The target is a J domain-containing protein from Methylococcales, possibly just one domain of it. The binding site is a mostly helical surface that includes a short histidine-proline-aspartate loop.

Target sequence: MNVRQKDLYKILGVIDSAEIVVIKAAYKALMMMYHPDRSDGNKEEAIKKAKELNEAYTILTDPDKRKKYDMDRSGTTFKSAEKSEEELRTKKELKKSLAEIKTLLKEFQQLVKTLSH

Starting antibody Fv: VH: QVQLVQSGGEVKKPGASVKVSCKASGYNIQYYEISWVRQAPGQGLEWMGWIESLFSQQKYAQKVQGRVSMTIDTHTSTANMELRSLRSDDTAVYYCAKGEQDLFLPFEGSGMGVWGQGTTVTVSS VL: DVVMTQSPLSLPVTLGQPASISCRSSQSVVDDDGNTYLSWFQQRPGQSPRRLIYKASNRSSGVPDRFSGSGSGTDFTLKISRVEAEDVGVYYCMQDLGGPPTFGGGTKVEIK

Predicted starting complex, target first:
């Protein structure tokens, strides 16, 4: 997980495939829970939490912003996939070399047979 | 008691700017939206925009987009609306209005529940 | 923008008699959760608007029960069961579901 990227789904306590109706319900419940006037706790912390919740809500309930966020999230996965593709290329090159060695061994074995007699 | 008290009337020339203030008391201005609505002489109500300071969001009516700025100063509990490049058809009474949707109780409120007394802005050469 | 059309434009009434004001929106003002974003405002002569009704049928605090709102979708009605002298003024409907909030053109209520 890229530590620079906020996990907006986790902030709202929903899965990343959550329907908008679920996102709205989570947002409503969490905002009510952190209402400064209903808490004996730190009002500044409640306000900070509300801002985090609102940011997540705003992005995840706008289809265009959610798509961009999910793409950026997948871009982190895509960068990991680029690394994996490079590893796959290396594996393909190794497989090719092993196939060549196998062919040479087969030819050597055939040569040995010919010389028996 | 919730109250919105606006700045006094102003007479301006075309091309000038005006700033109308709206002082809130009896509630925390940070938890609610402020809308601005104007009313030209003998005419109906025209929405100009809204602003809220908790999440730092605002929206302006298309007709005034580019000429209007809205701010909220939570320290002084004052909302301000500035309208620039004034024209004679900007002559109106300008109202601020408090939303009744507590931003911590989303989807449950309605807008423009409490109104200021109005500020007359006259634009004449 | 949603166009709000009020009728009548002028409504002379007799004290103690009922009054009815109509408001029609150019598109539905009901959201996916079934909430109706229709408000009614009263503006007495020389005064600021005062909200009477929100969400089509809920009276604002301090509004007398002779005021009632009804309707759904695109058609809404404000009723005053028994008109009093203090009810003189202009009444506006407003929607604030989508796009910019928009107001009807107003209905002027006068005592005959």
């Amino acid at each position: 997980m890229n530590v620079r990227q906020k996990d907006l789904y986790k902030i709202l306590g929903v899965i990343d495939s959550a329907e908008i109706v679920v996102i709205k319900a989570a947002y409503k419940a969490l905002m009510m829970m952190y209402h400064p006037d209903r808490s004996d706790g730190n009002k500044e912390e409640a306000i900070k939490k509300a801002k985090e919740l609102n940011e997540a809500y705003t992005i995840l309930t706008d289809p265009d912003k959610r798509k961009k966020y999910d793409m950026d999230r997948s871009g982190t996965t895509f960068k990991s996939a680029e690394k994996s593709e490079e590893e796959l290329r290396t594996k393909k090159e190794l497989k090719k070399s092993l196939a060549e060695i196998k062919t040479l061994l087969k030819e050597f074995q055939q040569l040995v047979k010919t010389l028996s007699h | 008691q919730v109250q919105l008290v606006q700045s006094g009337g102003e007479v301006k020339k075309p091309g000038a700017s005006v700033k109308v203030s709206c002082k809130a008391s009896g509630y925390n201005i940070q938890y609610y939206e402020i809308s601005w609505v104007r009313q030209a002489p003998g005419q109906g109500l025209e929405w100009m925009g809204w602003i809220e300071s908790l999440f730092s969001q605002q929206k302006y009516a298309q007709k005034v987009q580019g000429r209007v700025s809205m701010t909220i100063d939570t320290h002084t509990s004052t909302a301000n609306m500035e309208l620039r490049s004034l024209r004679s058809d900007d002559t109106a009474v300008y109202y601020c209005a408090k939303g009744e949707q507590d931003l911590f109780l989303p989807f449950e409120g309605s807008g423009m529940g409490v109104w200021g007394q109005g500020t007359t802005v006259t634009v004449s050469s | 923008d949603v166009v709000m059309t009020q009728s009548p434009l002028s409504l002379p009434v007799t004290l103690g008699q009922p009054a009815s004001i109509s408001c029609r929106s150019s598109q539905s003002v009901v959201d996916d959760d079934g909430n109706t974003y229709l408000s009614w405002f009263q503006q007495r002569p020389g005064q600021s608007p005062r909200r009477l009704i929100y969400k089509a049928s809920n009276r604002s605090s301090g509004v007398p029960d002779r005021f009632s709102g009804s309707g759904s979708g695109t058609d809404f009605t404000l009723k005053i069961s028994r008109v009093e002298a203090e009810d003189v003024g202009v009444y506006y409907c407003m929607q604030d579901l989508g796009g910019p909030p928009t107001f009807g053109g107003g209905t002027k209520v006068e005592i005959k």

Heavy-chain residues carry the prefix H:, light-chain residues L:, and target residues none. Numbering runs sequentially along each chain rather than by an antibody scheme. All structures and outcomes here are model predictions, and experiments might disagree.

The site offers largely nonpolar side chains (Y27, M31, M32, Y34, I47, A50, Y57), lysines (K24, K28, K51), polar N54 and T58, and the loop residues H35, P36 and D37. The antibody meets it mainly through CDR-H2 and CDR-H3.

Problem: Suppose someone swaps in H:F104Y, in CDR-H3. Is that a predicted upgrade for binding?

Solution: No, a large downgrade. H:F104 nestles against M31, Y34, H35, P36, I47 and A50, and its backbone hydrogen-bonds to that of M32. The tyrosine candidate cannot be placed reliably on the target. Its added hydroxyl probably lacks room or a partner in this mostly nonpolar pocket.

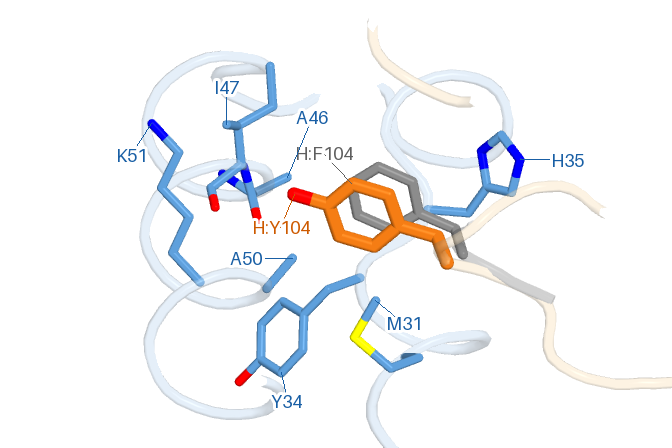
H:F104Y overlaid on the earlier pose, with the old side chain gray, the new one orange, and target residues including M31, Y34 and H35 blue. Each close-up shows one of several predicted models, with close polar atoms joined by dashes; only those that persist from model to model count as bonds in the text.

Problem: Up, down, or flat: how does H:L54Y, in CDR-H2, move predicted binding?

Solution: Down, sharply. H:L54 only grazes I47 and K51, yet with tyrosine there is no dependable pose. A lightly touching residue need not have spare space around it, and the larger ring may crowd the target helix.

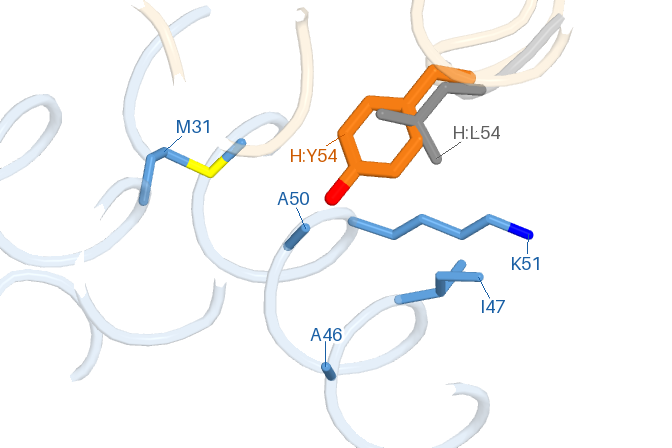
H:L54Y overlaid on the earlier pose, near I47, A50 and K51.

Problem: You need predicted binding at least equal to that of the best design so far. Does H:F55Q, in CDR-H2, clear that bar?

Solution: No, it falls far short. H:F55 lies against M31, A50, K51 and N54, whereas the glutamine candidate has no convincing placement. A flexible polar amide is presumably a poor substitute for a flat hydrophobic ring on this patch.

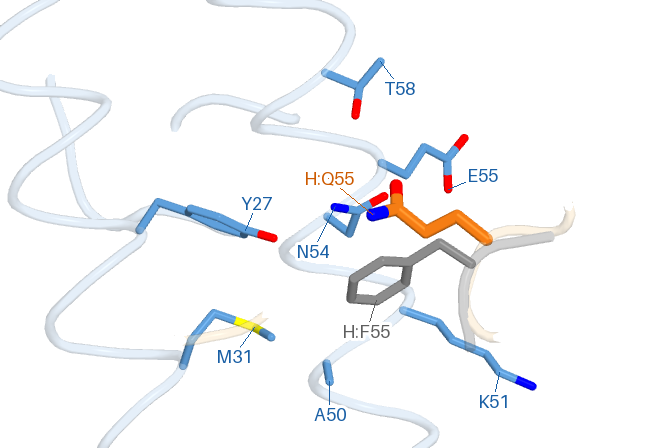
H:F55Q overlaid on the earlier pose, near M31, A50, K51 and N54.

Problem: Determine whether H:D102S, in CDR-H3, retains, exceeds, or falls short of the predicted binding of the best design so far.

Solution: It falls short by a wide margin. H:D102 rests against H35 and hydrogen-bonds to it. With serine, the complex becomes uncertain. Being shorter and uncharged, serine may be unable to reproduce the carboxylate's hold on the histidine.

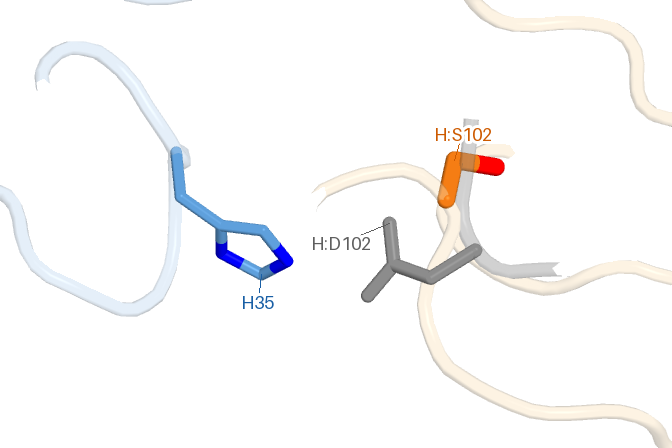
H:D102S shown with H35.

Problem: For predicted binding, is H:D102E an upgrade or a downgrade?

Solution: A large downgrade. Glutamate keeps the charge that aspartate presents to H35, but no reliable pose emerges. Taken with serine, this suggests that geometry matters: one extra methylene may put the carboxylate out of position.

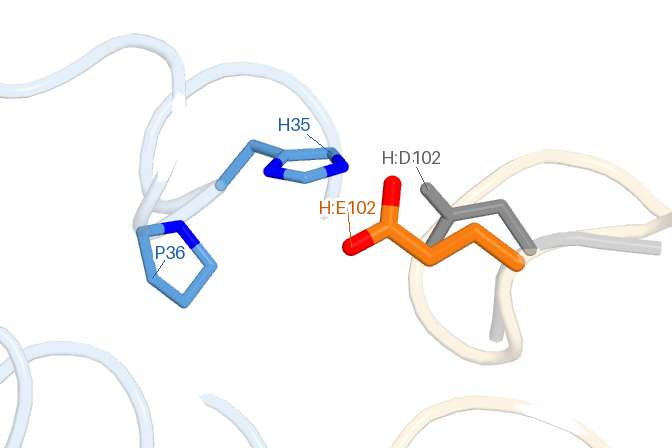
H:D102E overlaid on the earlier pose, with H35 and P36.

Problem: Categorise the predicted effect of H:F55L: affinity-enhancing, affinity-reducing, or affinity-neutral.

Solution: Strongly affinity-reducing. Leucine replaces the ring that covers M31, A50, K51 and N54, and the antibody's placement becomes doubtful. Since both glutamine and leucine fare badly, the patch seems to depend on phenylalanine's shape, with hydrophobicity alone insufficient.

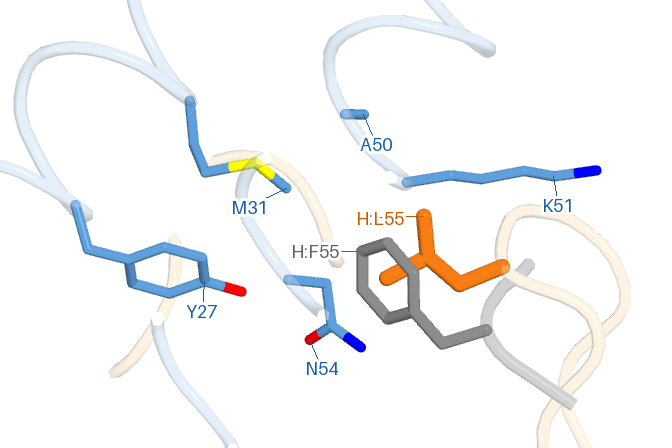
H:F55L shown with Y27, M31, A50, K51 and N54.

Problem: Suppose H:F107I is swapped into CDR-H3. Is that expected to upgrade binding?

Solution: No, it is a downgrade. H:F107 contacts K24, Y27, K28 and Y57, where a ring can meet both tyrosines and the lysines' hydrocarbon stems. Isoleucine makes no lasting contact, and the pose shifts. H:P106 also leaves Y27 and M31, and H:E108 no longer packs against K28. The ring apparently helps seat this whole stretch of loop.

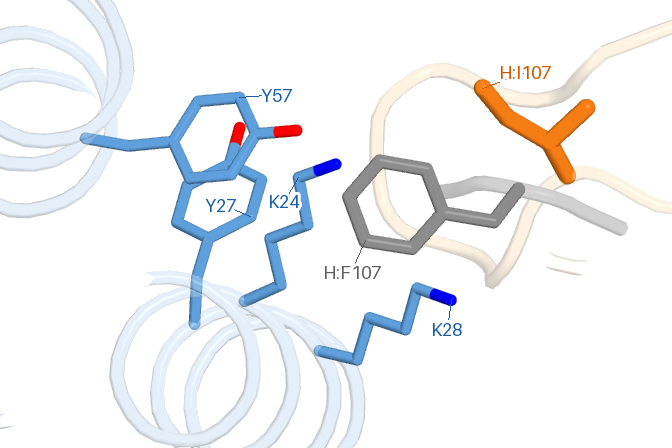
H:F107I shown with K24, Y27, K28 and Y57.

Problem: Does predicted binding go up, go down, or stay flat with H:P106A, in CDR-H3?

Solution: Down. Proline sits against Y27, K28 and M31, while alanine keeps no consistent contact. The backbone hydrogen bond from H:F104 to M32 disappears too, as does the packing of H:F107 with K24 and H:E108 with K28. Proline's rigid ring likely both supplies surface and shapes the loop for its neighbours.

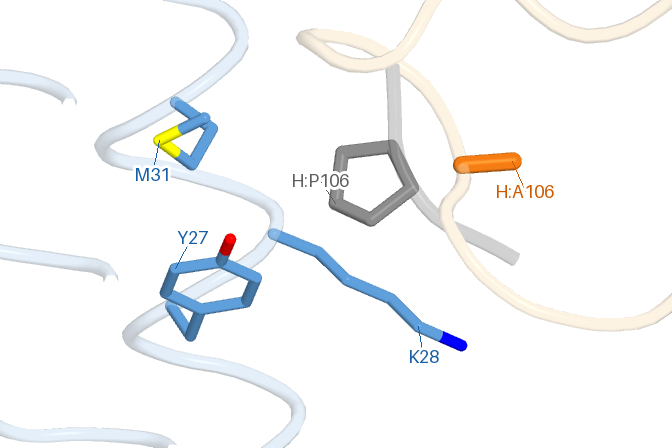
H:P106A shown with Y27, K28 and M31.

Problem: A candidate must at least match the best design so far in predicted binding. Does H:L103I, in CDR-H3, qualify?

Solution: No, it falls short. Both side chains merely brush M31, and H:L54 even gains packing against I47. The contacts do not explain this decline.

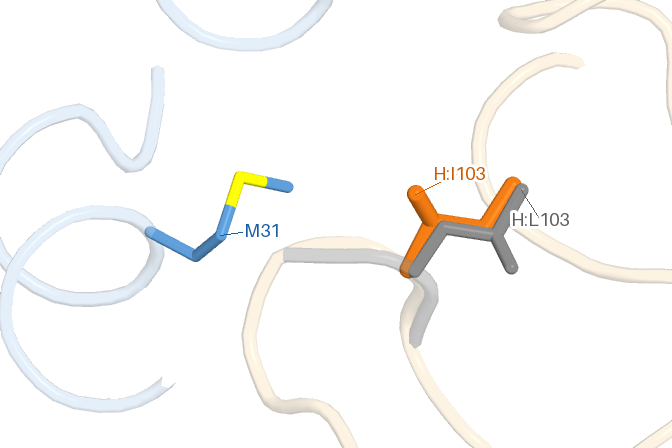
H:L103I shown with M31.

Problem: Does H:F104L retain, exceed, or fall short of the modelled binding of the best design so far?

Solution: It falls far short. Phenylalanine spans the pocket from M31 and the loop across to I47 and A50, but leucine yields no trustworthy pose. Although nonpolar, it is smaller and branched, and probably fills that space poorly.

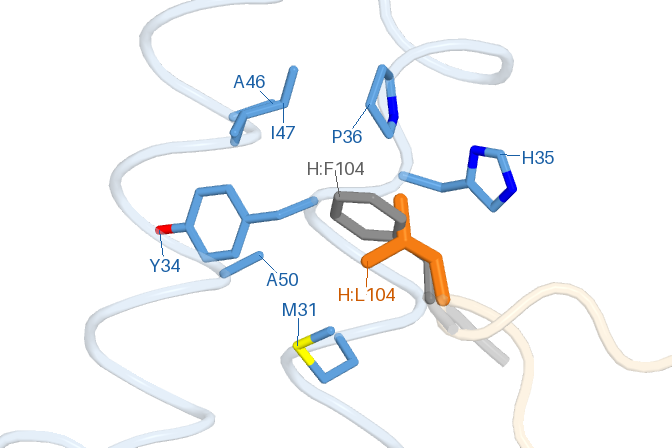
H:F104L overlaid on the earlier pose, near M31, Y34, P36 and I47.

Problem: Is H:L103R an upgrade or a downgrade for computed binding?

Solution: A severe downgrade. Leucine has only a glancing contact with M31 to lose, yet the arginine candidate cannot be positioned with confidence. As isoleucine also does harm, H:L103 may support the conformation of CDR-H3, a role that target contacts would not reveal.

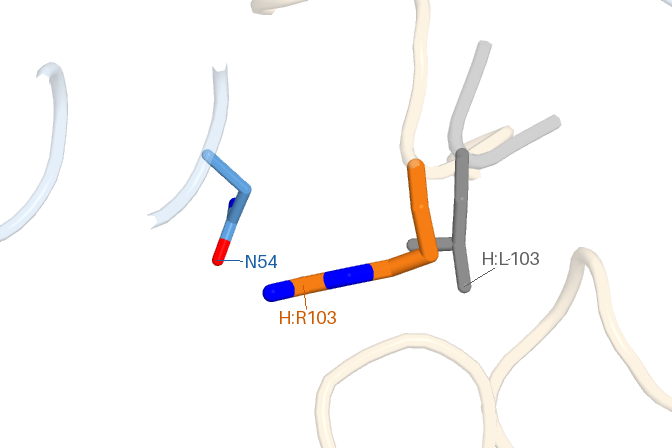
H:L103R overlaid on the earlier pose, with N54.

Problem: Categorise H:F104S as predicted to enhance affinity, reduce it, or leave it unchanged.

Solution: It is predicted to reduce affinity greatly. Serine removes the ring that contacts M31, Y34 and their neighbours, leaving no credible pose. With tyrosine, leucine and serine all faring badly, this pocket appears selective for size, shape and nonpolar character together.

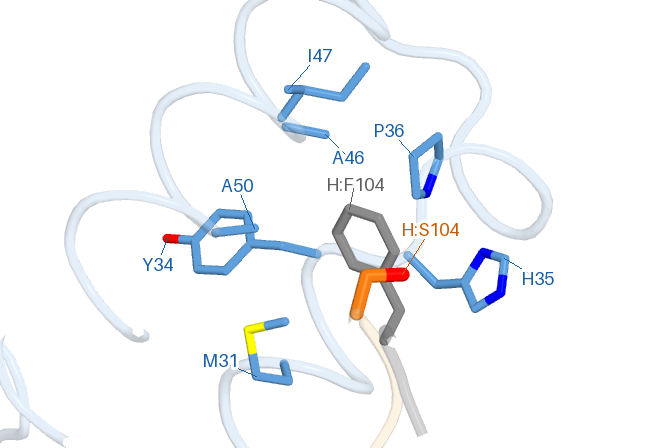
H:F104S overlaid on the earlier pose, near M31, Y34, H35 and A50.

Problem: Suppose someone swaps in H:Q57K, in CDR-H2. Is that an upgrade for predicted binding?

Solution: Yes, an upgrade, and this candidate replaces the starting antibody as the best design so far. Glutamine and lysine both hydrogen-bond to N54, so the contacts alone do not account for the gain. Lysine's longer reach and charged amino group may make it a better donor here.

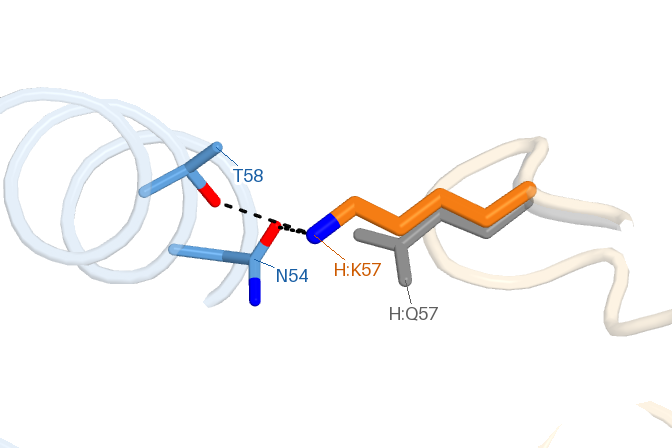
H:Q57K with N54 and T58, the earlier binder overlaid on the candidate's pose.

Problem: Up, down, or flat: how does adding L:L97Y, in CDR-L3, affect predicted binding?

Solution: Roughly flat. Neither leucine nor tyrosine touches the target consistently, which plausibly explains the indifference. The mutation is not kept, and the best design so far carries only H:Q57K.

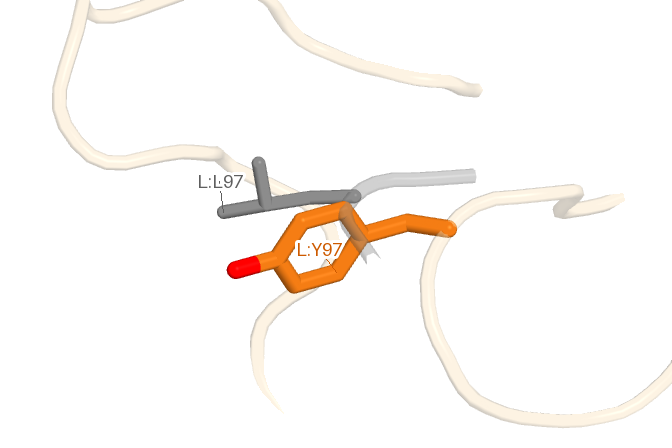
L:L97Y, with no target residue near enough to be drawn.

Problem: The bar is the predicted binding of the best design so far. Does adding H:L105I, in CDR-H3, clear it?

Solution: Yes, and surpasses it, so H:L105I is carried forward with H:Q57K. Both isomers lie against M32 and H35, while H:F104 loses its packing with I47, so the contacts offer no clear reason. Isoleucine branches closer to the backbone and might steady the loop or fit this surface more closely.

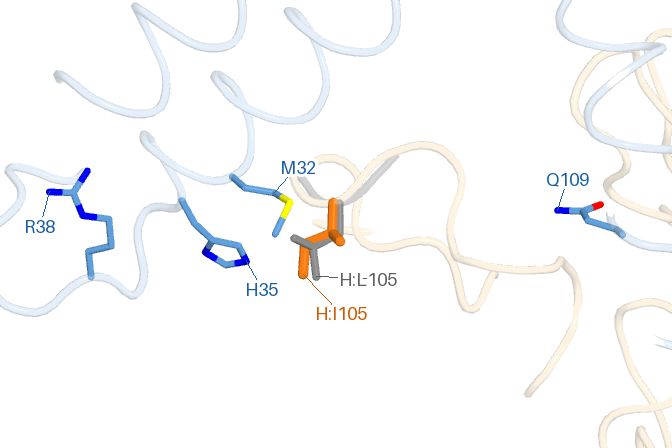
H:L105I shown with M32, H35, R38 and Q109.

Problem: Determine whether adding H:F55Y retains, exceeds, or falls short of the predicted binding of the best design so far.

Solution: It falls far short and is not kept. Tyrosine preserves the ring that meets M31, A50, K51 and N54, yet gives no reliable pose. Its hydroxyl may clash or be buried without a partner. As with glutamine and leucine, the likely lesson is that this patch closely fits phenylalanine.

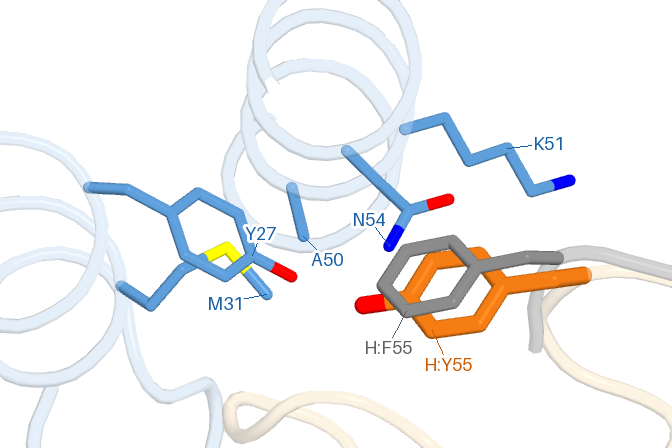
H:F55Y shown with Y27, M31, A50, K51 and N54.

Problem: For expected binding, is adding H:F107W an upgrade or a downgrade?

Solution: A large downgrade, so it is not kept. Tryptophan retains K28 and picks up M32 but gives up K24, Y27 and Y57. Elsewhere, H:D102 gains packing with H35 and H:F104 with I47. However, H:F104 loses its backbone hydrogen bond to M32, and H:Y31 in CDR-H1 loses its packing with H35 and its hydrogen bond to D37. The bulkier ring seems to miss phenylalanine's niche, as the smaller isoleucine does, disturbing even distant contacts.

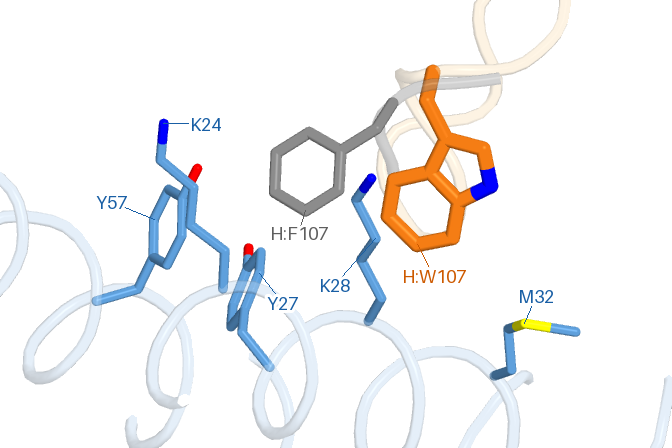
H:F107W shown with K24, Y27, K28, M32 and Y57.

The best design overall is H:Q57K + H:L105I. Its predicted binding is far better than that of the starting antibody, and its interface is modelled with moderate confidence.

Final sequence: VH: QVQLVQSGGEVKKPGASVKVSCKASGYNIQYYEISWVRQAPGQGLEWMGWIESLFSKQKYAQKVQGRVSMTIDTHTSTANMELRSLRSDDTAVYYCAKGEQDLFIPFEGSGMGVWGQGTTVTVSS VL: DVVMTQSPLSLPVTLGQPASISCRSSQSVVDDDGNTYLSWFQQRPGQSPRRLIYKASNRSSGVPDRFSGSGSGTDFTLKISRVEAEDVGVYYCMQDLGGPPTFGGGTKVEIK

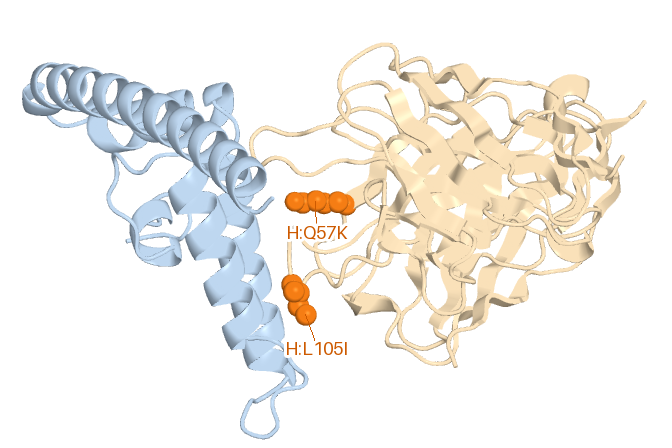
The whole final complex, with the target pale blue, the binder pale orange, and the side chains of H:Q57K + H:L105I as orange spheres.

For this target, the predictions favor a core of three phenylalanines: H:F104 among M31, Y34, H35, P36 and A50; H:F55 against M31, A50, K51 and N54; and H:F107 against K24, Y27, K28 and Y57. Within CDR-H3, they also favor rigid H:P106 over alanine, isoleucine at H:105 against M32 and H35, and leucine at H:103 despite its minimal contact.

Around that core, they favor the short carboxylate of H:D102 facing H35 and the long donor H:K57, which hydrogen-bonds to both N54 and T58 in the final model. H:Y31 hydrogen-bonds to D37 and H:E108 forms a salt bridge with K28, though no candidate tests either position.

The changes to avoid, by these predictions, are shrinking or hydroxylating the rings at H:55 and H:104, resizing the ring at H:107, altering the reach of H:D102, and putting tyrosine at H:54 or arginine at H:103. The predicted gains come from modest mutations beside the aromatic core that keep their existing target partners.